Client: The target is an ABM domain-containing protein from Gammaproteobacteria.

Target sequence: MLRFLIMFMLSGMIIADDHKIPESFEDCEGRIANYYVAKLTPRGSLEGWYKATEMHREYYQSRGGKVNIYPSLQYRVDEENNTEDKIFRVSSLVVWDSQEAWNEFREFRNNRSEDEAKEDRKEYDAFVAMYDRHNEVTAQRRICLLN

Starting binder: SLEELVEEVAEEAFEANPPKANADYLVLVRPADSSEDDEDNDDDVKSFPIKVEGDSGLEDDDDDSEYRKIVGGYRIVVFKRRYD

The two are predicted to dock like this:
């Protein structure tokens, strides 16, 4: 009789699935992302902002970055659950395949020669200037994608 | 002016955590009584990009620290811009 109680208690204690929820960002085992939300500047355009997202992707991917960039349009939803037609914000999600992929790119960038870093900085500054002409960032977040 | 306040807070941030290389920073400014995490309530948020020219051509991978201050009726956050 005592044997059955012990077995029943052990089977009742199986599993909180909390290994998917990290205790800190550094413990994120999934993909990681940087997330930017912006409104267009008074002189900015959707076309110009979208061009900035293309220049952004090219900068990282042409340098072997294991990263994908997902530009998006954000719409409000009203009290009746209808999607409003006006674009509320623009946003981009910069998704690295893993923390390792992100850290490898940061190490690559930190190990460039001074001349290489100056040339790379010109291309970085070009896509940032395109963003700054067309968008004004209102939020920046770091994200752990839980898969 | 708001611009002068932003410059002062940015100088304080850079004294607390000096940039070591070419760096790209963003200053977000919102009313002190607003929520930082409410994406639907960002109409009053202003951003000020700041480019800092470093002493070397190499970017460092310093800690992702943020500098935060409430001053002049504003909540101001200075952080490294994360286009990576």
């Amino acid at each position: 009789m005592l044997r059955f109680l012990i077995m029943f208690m052990l089977s009742g204690m199986i599993i909180a699935d909390d290994h998917k929820i990290p205790e800190s960002f550094e413990d994120c085992e999934g993909r990681i992302a940087n997330y930017y939300v912006a409104k267009l500047t008074p002189r900015g355009s959707l076309e110009g902002w979208y061009k900035a997202t293309e220049m952004h992707r090219e900068y990282y991917q042409s340098r072997g970055g294991k990263v994908n960039i997902y530009p998006s349009l954000q719409y409000r939803v009203d009290e009746e659950n209808n999607t409003e037609d006006k674009i509320f914000r623009v946003s981009s999600l910069v998704v690295w395949d893993s923390q390792e992929a992100w850290n490898e790119f940061r190490e690559f960038r930190n190990n460039r020669s001074e001349d290489e870093a100056k040339e790379d900085r010109k291309e970085y500054d070009a896509f940032v200037a395109m963003y700054d002409r067309h968008n004004e960032v209102t939020a920046q977040r770091r994200i752990c994608l839980l898969n | 002016s708001l611009e002068e306040l932003v410059e002062e807070v940015a100088e304080e941030a850079f004294e607390a955590n000096p940039p070591k290389a070419n760096a790209d920073y963003l200053v977000l400014v919102r009313p002190a009584d607003s929520s930082e995490d409410d994406e639907d309530n960002d109409d009053d948020v202003k951003s000020f990009p700041i480019k800092v020219e470093g002493d070397s051509g190499l970017e460092d991978d310093d800690d992702d620290s943020e500098y935060r201050k409430i001053v002049g009726g504003y909540r101001i956050v200075v952080f490294k811009r994360r286009y990576d």

Consultant: Every structure and binding change here is a computer prediction rather than a measurement.

Client: Is G57S harmful or helpful to the complex?

Consultant: Neither; it is predicted to be roughly neutral. The binder's loop residue Gly57 only grazes the target's Ala117 and Lys118, and serine finds no lasting partner. We keep the starting sequence as the working design.

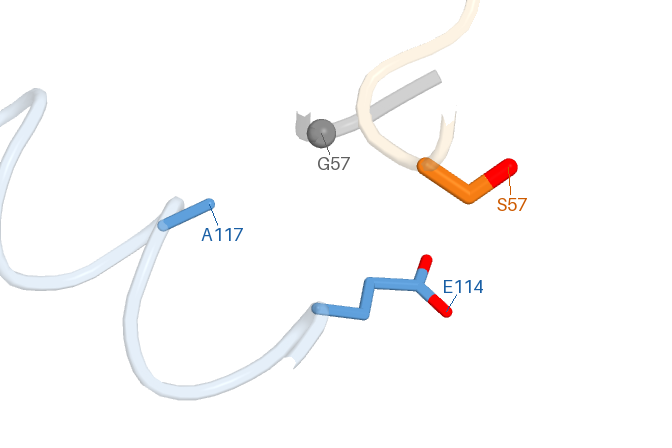
G57S near the target's Glu114 and Ala117, with the old side chain gray, the new one orange and target residues blue. Throughout, dashed lines are the polar contacts of just the one model drawn; the text goes by what most predictions agree on, which may be fewer bonds.

Client: Briefly: R30T and binding?

Consultant: No real predicted effect. Arg30, on the binder's first strand, just brushes the target's Thr138, so there seems little to lose when threonine falls out of contact. Arg30 stays.

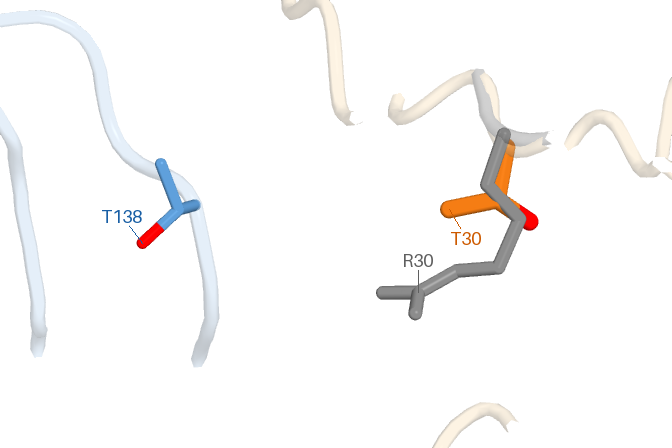
R30T beside the target's Thr138.

Client: With L58Y, Y83W and D84I, would the complex be more or less stable?

Consultant: About equally stable in the model. Binder loop position 58 stays peripheral. At the binder's tail, Trp83 still lies against the target's Tyr36, Phe127, Val128 and Tyr131, but loses backbone hydrogen bonds to Tyr36 and His56. Ile84 keeps the packing on the target's Tyr60 and Trp102 and forms different backbone bonds, while giving up the salt bridge to Arg109. Gains and losses may cancel, and none of the edits is kept.

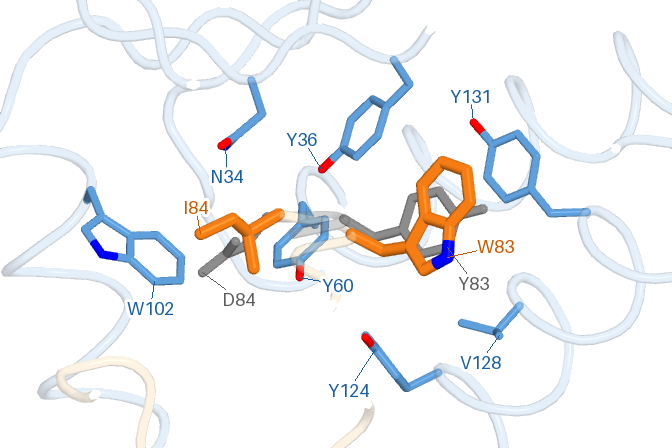
Y83W and D84I among the target's Tyr36, Tyr60, Trp102, Tyr124 and Tyr131.

Client: What does K46R do to affinity?

Consultant: It raises predicted affinity greatly. Lys46, on the binder's second strand, hardly reaches the target's Glu136, whereas arginine forms a salt bridge with it. The charge is the same, so arginine's reach and its broad, hydrogen-bonding tip probably make the difference. K46R enters the working design.

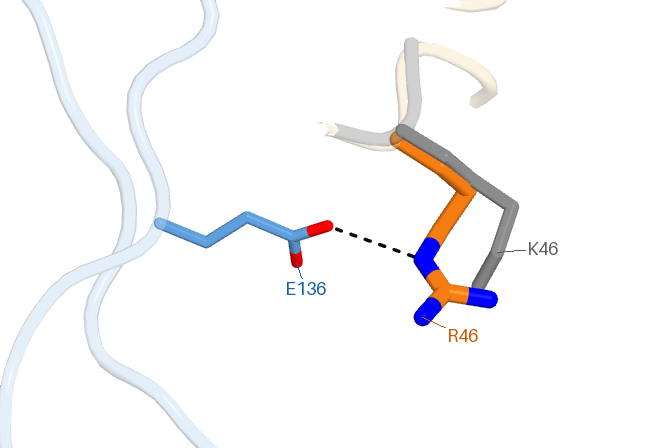
K46R beside the target's Glu136.

Client: If we make S47D, D64M and R81G, do we lose affinity?

Consultant: Yes, predicted affinity falls sharply, and no reliable bound arrangement emerges. In the working design, the binder's Ser47 hydrogen-bonds through its backbone to the target's Glu136, and also bonds to the backbone of Val137. In the binder's loops, Arg81 pairs with the target's Asp132, and Asp64 skims Arg142. The new contacts are unknown and no single edit can be blamed. All are discarded.

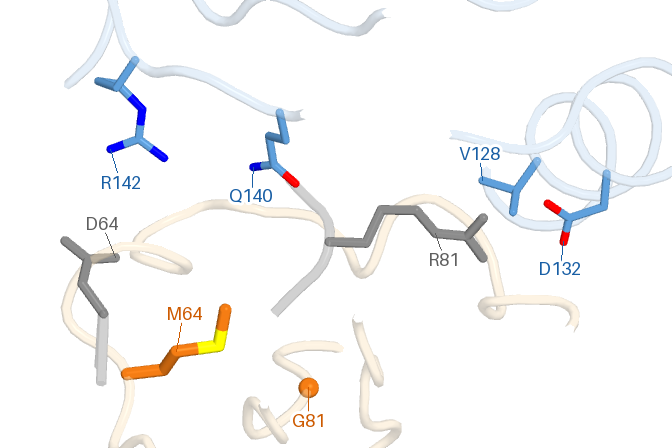
R81G and D64M, laid onto the earlier design's pose, near the target's Val128, Asp132, Gln140 and Arg142.

Client: Would S47Y be worth keeping?

Consultant: No, predicted binding declines steeply. Tyrosine rests against the target's Glu136, but both of serine's hydrogen bonds vanish, as do the backbone bonds from the binder's Asp43 and Val45 to the target's Lys39. A bulky ring probably keeps this strand from lying close to the target. Ser47 stays.

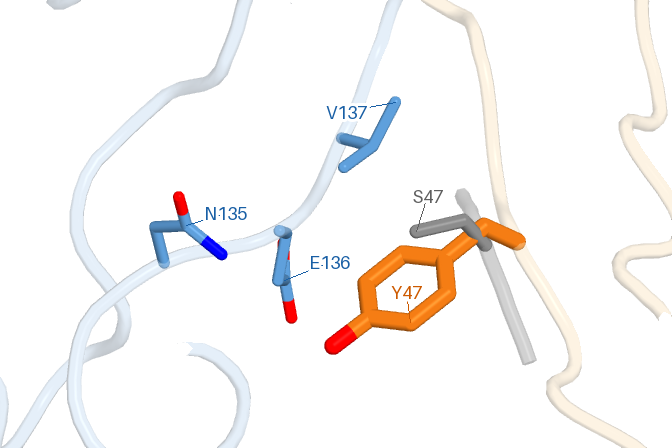
S47Y against the target's Asn135, Glu136 and Val137.

Client: Are R46Y, D64H and D84E harmful or helpful together?

Consultant: Harmful, by the prediction. The binder's Tyr46 cannot make the salt bridge to the target's Glu136, and His64 loses a faint contact with Arg142. At the binder's end, Glu84 gains salt bridges to the target's Arg109 and Arg142, yet the set still does worse. Losing Arg46 is a plausible cause, though it is not isolated here. We drop the set.

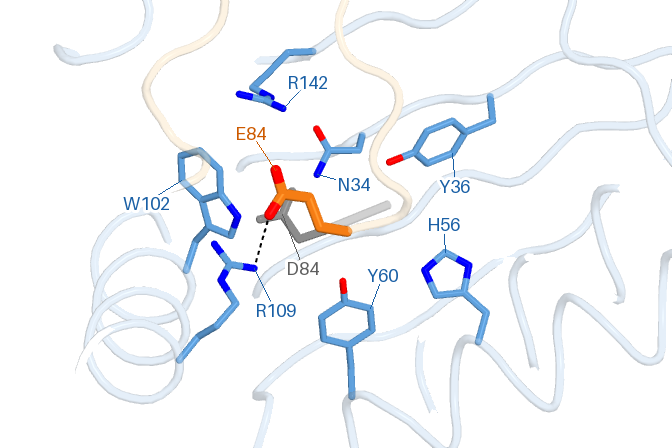
D84E among the target's Tyr36, Tyr60, Trp102, Arg109 and Arg142.

Client: Briefly: L26V, D42E and F79Y?

Consultant: They impair modelled binding. On the binder's strands, the shorter Val26 loses leucine's packing on the target's Val137, and Tyr79 only grazes Gln140, where phenylalanine sat against it. In the binder's loop, Asp42 had a salt bridge to the target's Arg89 and a hydrogen bond to Thr138; the longer glutamate keeps only a backbone bond to Arg89. Any of these losses could matter, and the working design is unchanged.

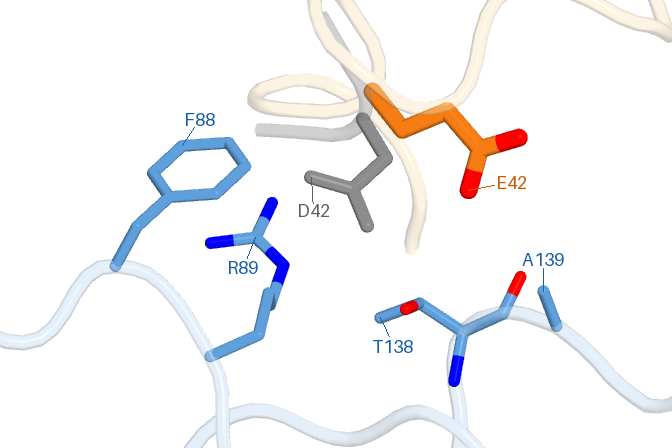
D42E near the target's Phe88, Arg89 and Thr138.

Client: Would S47Y, E59H and R81Y make the complex more or less stable?

Consultant: Much less stable, the model suggests, with no trustworthy pose to inspect. The edits remove the binder's Ser47 along with two acid–base pairs: its Glu59 with the target's Arg109, and its Arg81 with Asp132. S47Y was very damaging alone, so it may be explanation enough. Nothing carries forward.

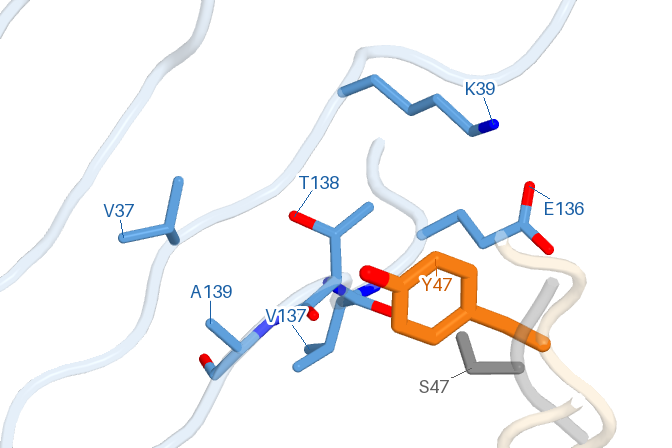
S47Y, laid onto the earlier design's pose, near the target's Lys39, Glu136, Val137 and Thr138.

Client: What do R30Q, R46M and F79D do to affinity?

Consultant: They lower it in the prediction. The binder's Met46 is long but uncharged, so the salt bridge to the target's Glu136 goes. Asp79 gives up the ring's packing on the target's Gln140, and Gln30 loses a marginal contact with Thr138. This again fits a need for arginine at 46, without proving it. We keep none of them.

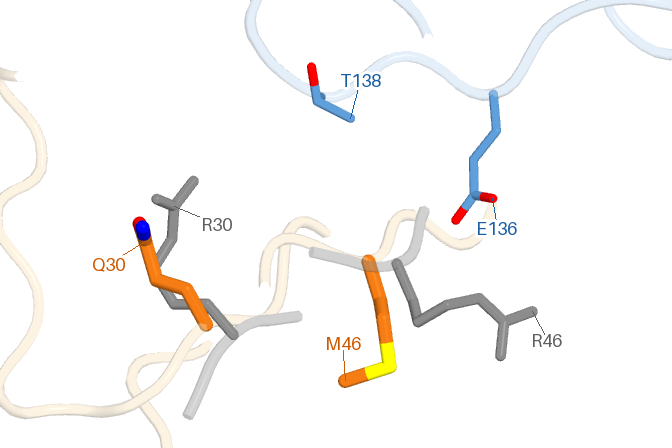
R46M and R30Q near the target's Glu136 and Thr138.

Client: If we make S47R, do we lose affinity?

Consultant: Yes, predicted affinity falls a long way, and the model cannot place the binder with confidence. A positive charge near the target's Glu136 might look attractive, but arginine, like tyrosine, is far larger than serine. I infer that a close fit matters more here than charge. Ser47 remains.

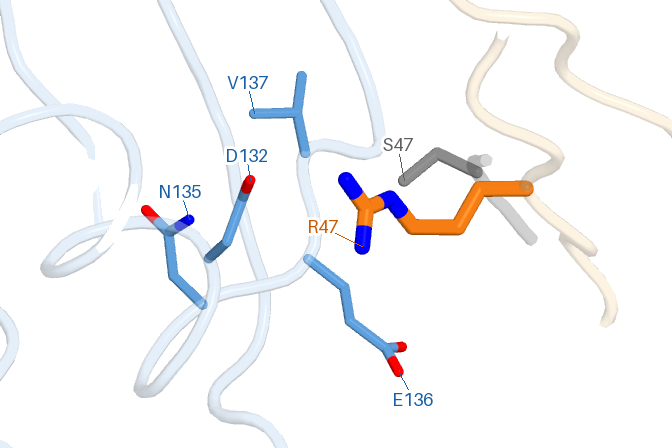
S47R near the target's Asp132, Asn135, Glu136 and Val137.

Client: Would N22W, D43E and Y83I be worth keeping?

Consultant: Yes, predicted binding improves. The binder's loop residue Asn22 scarcely met the target's Arg121, while tryptophan lays its broad ring against both Arg121 and Tyr124. Glu43 preserves aspartate's links to the target's Lys39 and Arg89. Ile83 retains backbone bonds to the target's Tyr36 and His56 and packs against Tyr36, Tyr124 and Phe127. The binder's Glu53 also gains a salt bridge to Arg121. The credit cannot be divided, and all three edits join the working design.

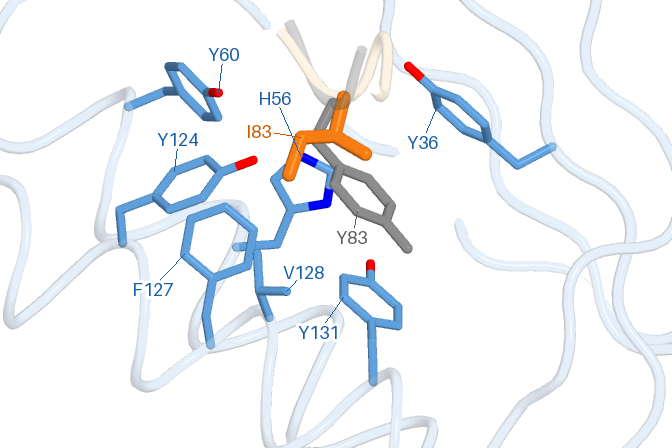
Y83I among the target's Tyr36, His56, Tyr124 and Phe127.

Client: Are E36D, E39L and D40H harmful or helpful?

Consultant: Neither; together they are computed to be about neutral. In this binder loop, Asp36 comes just within reach of the target's Arg141, and Leu39 still leans on that arginine, though without glutamate's salt bridge. His40 keeps the bond to the target's Arg76, which uses the backbone and so needs no particular side chain. The working design stays as it is.

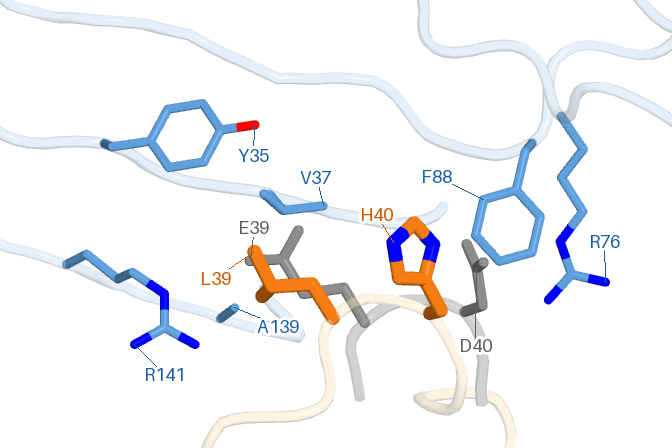
E39L and D40H near the target's Arg76, Phe88 and Arg141.

Client: Briefly: W22S and binding?

Consultant: It badly impairs predicted binding. Serine loses the target's Tyr124 and hardly touches Arg121, and the binder's Glu53 no longer pairs with that arginine. A new salt bridge from the binder's Asp24 to Arg121 does not make up for it. This single edit suggests that the large ring supports an important part of the interface, so Trp22 stays.

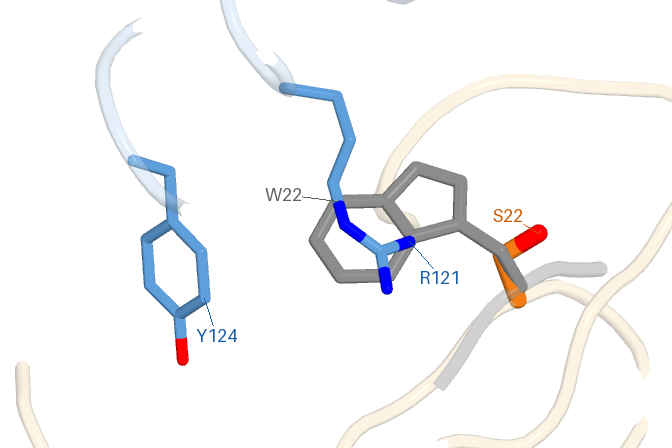
W22S beside the target's Arg121 and Tyr124.

Client: With L28F, would the complex be more or less stable?

Consultant: About equally stable, as modelled. On the binder's first strand, phenylalanine covers the target's Val137, Thr138 and Ala139, where leucine made only light contact. Meanwhile the binder's Glu43 trades the target's Lys39 and Arg89 for Arg76, and this loop rearrangement may offset the extra packing. We retain Leu28.

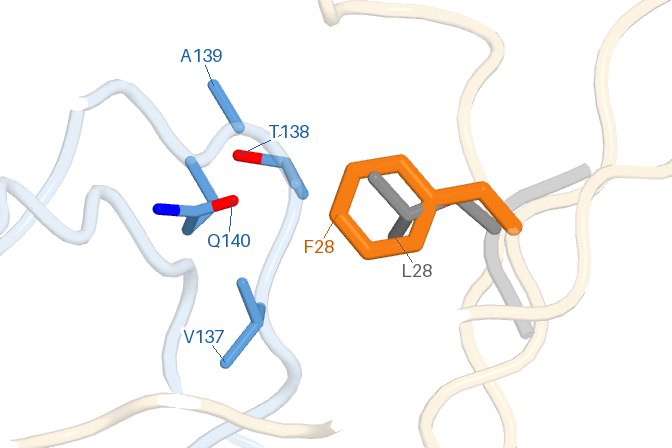
L28F against the target's Val137, Thr138 and Ala139.

Client: What does E15K do to affinity?

Consultant: Nothing meaningful; predicted affinity holds steady. Position 15 lies on the binder's first helix, and neither residue keeps contact with the target, which probably explains why reversing the charge matters so little. Glu15 stays.

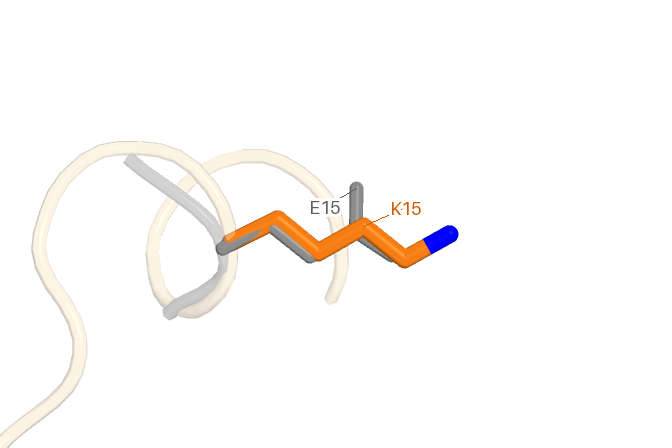
E15K, with no target residue close enough to be drawn.

Client: If we make G57S in the current working design, do we lose affinity?

Consultant: No, we are predicted to gain it. Where glycine only skimmed the surface, serine now hydrogen-bonds to the target's Glu114 through both backbone and side chain, and nestles against Glu114, Ala117 and Lys118. Nearby, the binder's Leu58 settles on the target's Arg112, and its Asp63 pairs with Arg109. The same edit was neutral in the first step, so the edits adopted since may position this loop differently, though the contacts do not show how. G57S is kept.

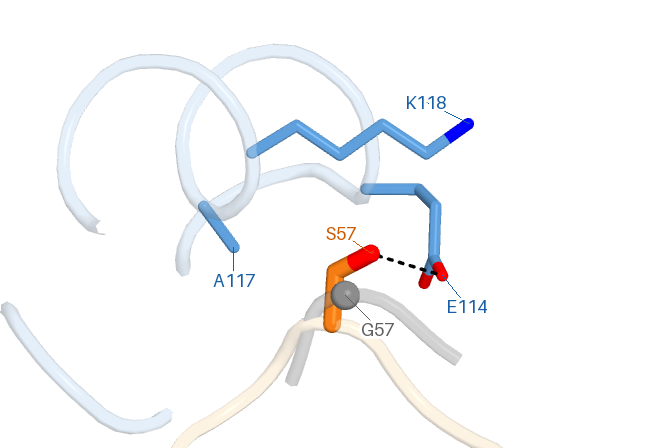
G57S against the target's Glu114, Ala117 and Lys118.

Client: Which design is best overall?

Consultant: The one carrying N22W, D43E, K46R, G57S and Y83I. It is predicted to bind far better than the start, with a confidently modelled interface.

Final binder: SLEELVEEVAEEAFEANPPKAWADYLVLVRPADSSEDDEDNDEDVRSFPIKVEGDSSLEDDDDDSEYRKIVGGYRIVVFKRRID

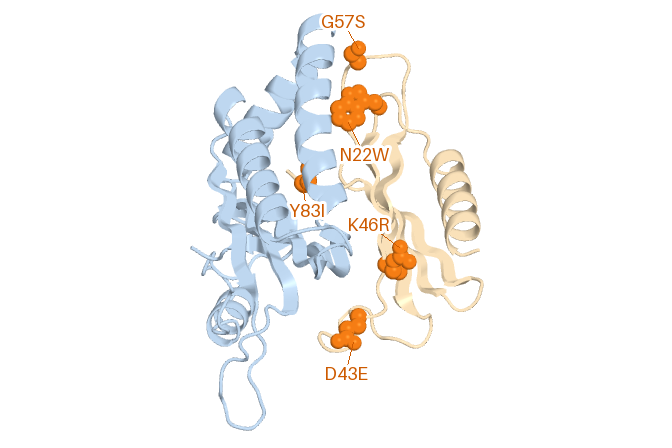
The whole final complex, with the target pale blue, the binder pale orange and the side chains that differ from the start as orange spheres.

Client: What does this target want from a binder?

Consultant: The predictions favor a strand lying close along the target's Glu136 and Val137, with arginine at binder position 46 for the salt bridge and a small, hydrogen-bonding serine at 47. They also favor tryptophan at 22 against the target's Arg121 and Tyr124 and, alongside the other adopted edits, serine at 57 facing Glu114. Single edits support each of these choices.

The evidence elsewhere comes from contacts and combined edits. The binder's Leu26 and Phe79 supply packing, and its Arg81 pairs with the target's Asp132. Acidic binder residues at 42, 59, 61, 63, 64 and 84 meet the target's Arg89, Arg106, Arg109 and Arg142. The tail combines backbone hydrogen bonds with a nonpolar side chain at 83 among the target's aromatic residues.

Binder positions 15, 28 and 30 tolerate the changes tried, as do 36, 39 and 40 together. The predictions argue most strongly against bulk at 47 and against shrinking Trp22 to serine, and more tentatively against losing the positive charge at 46.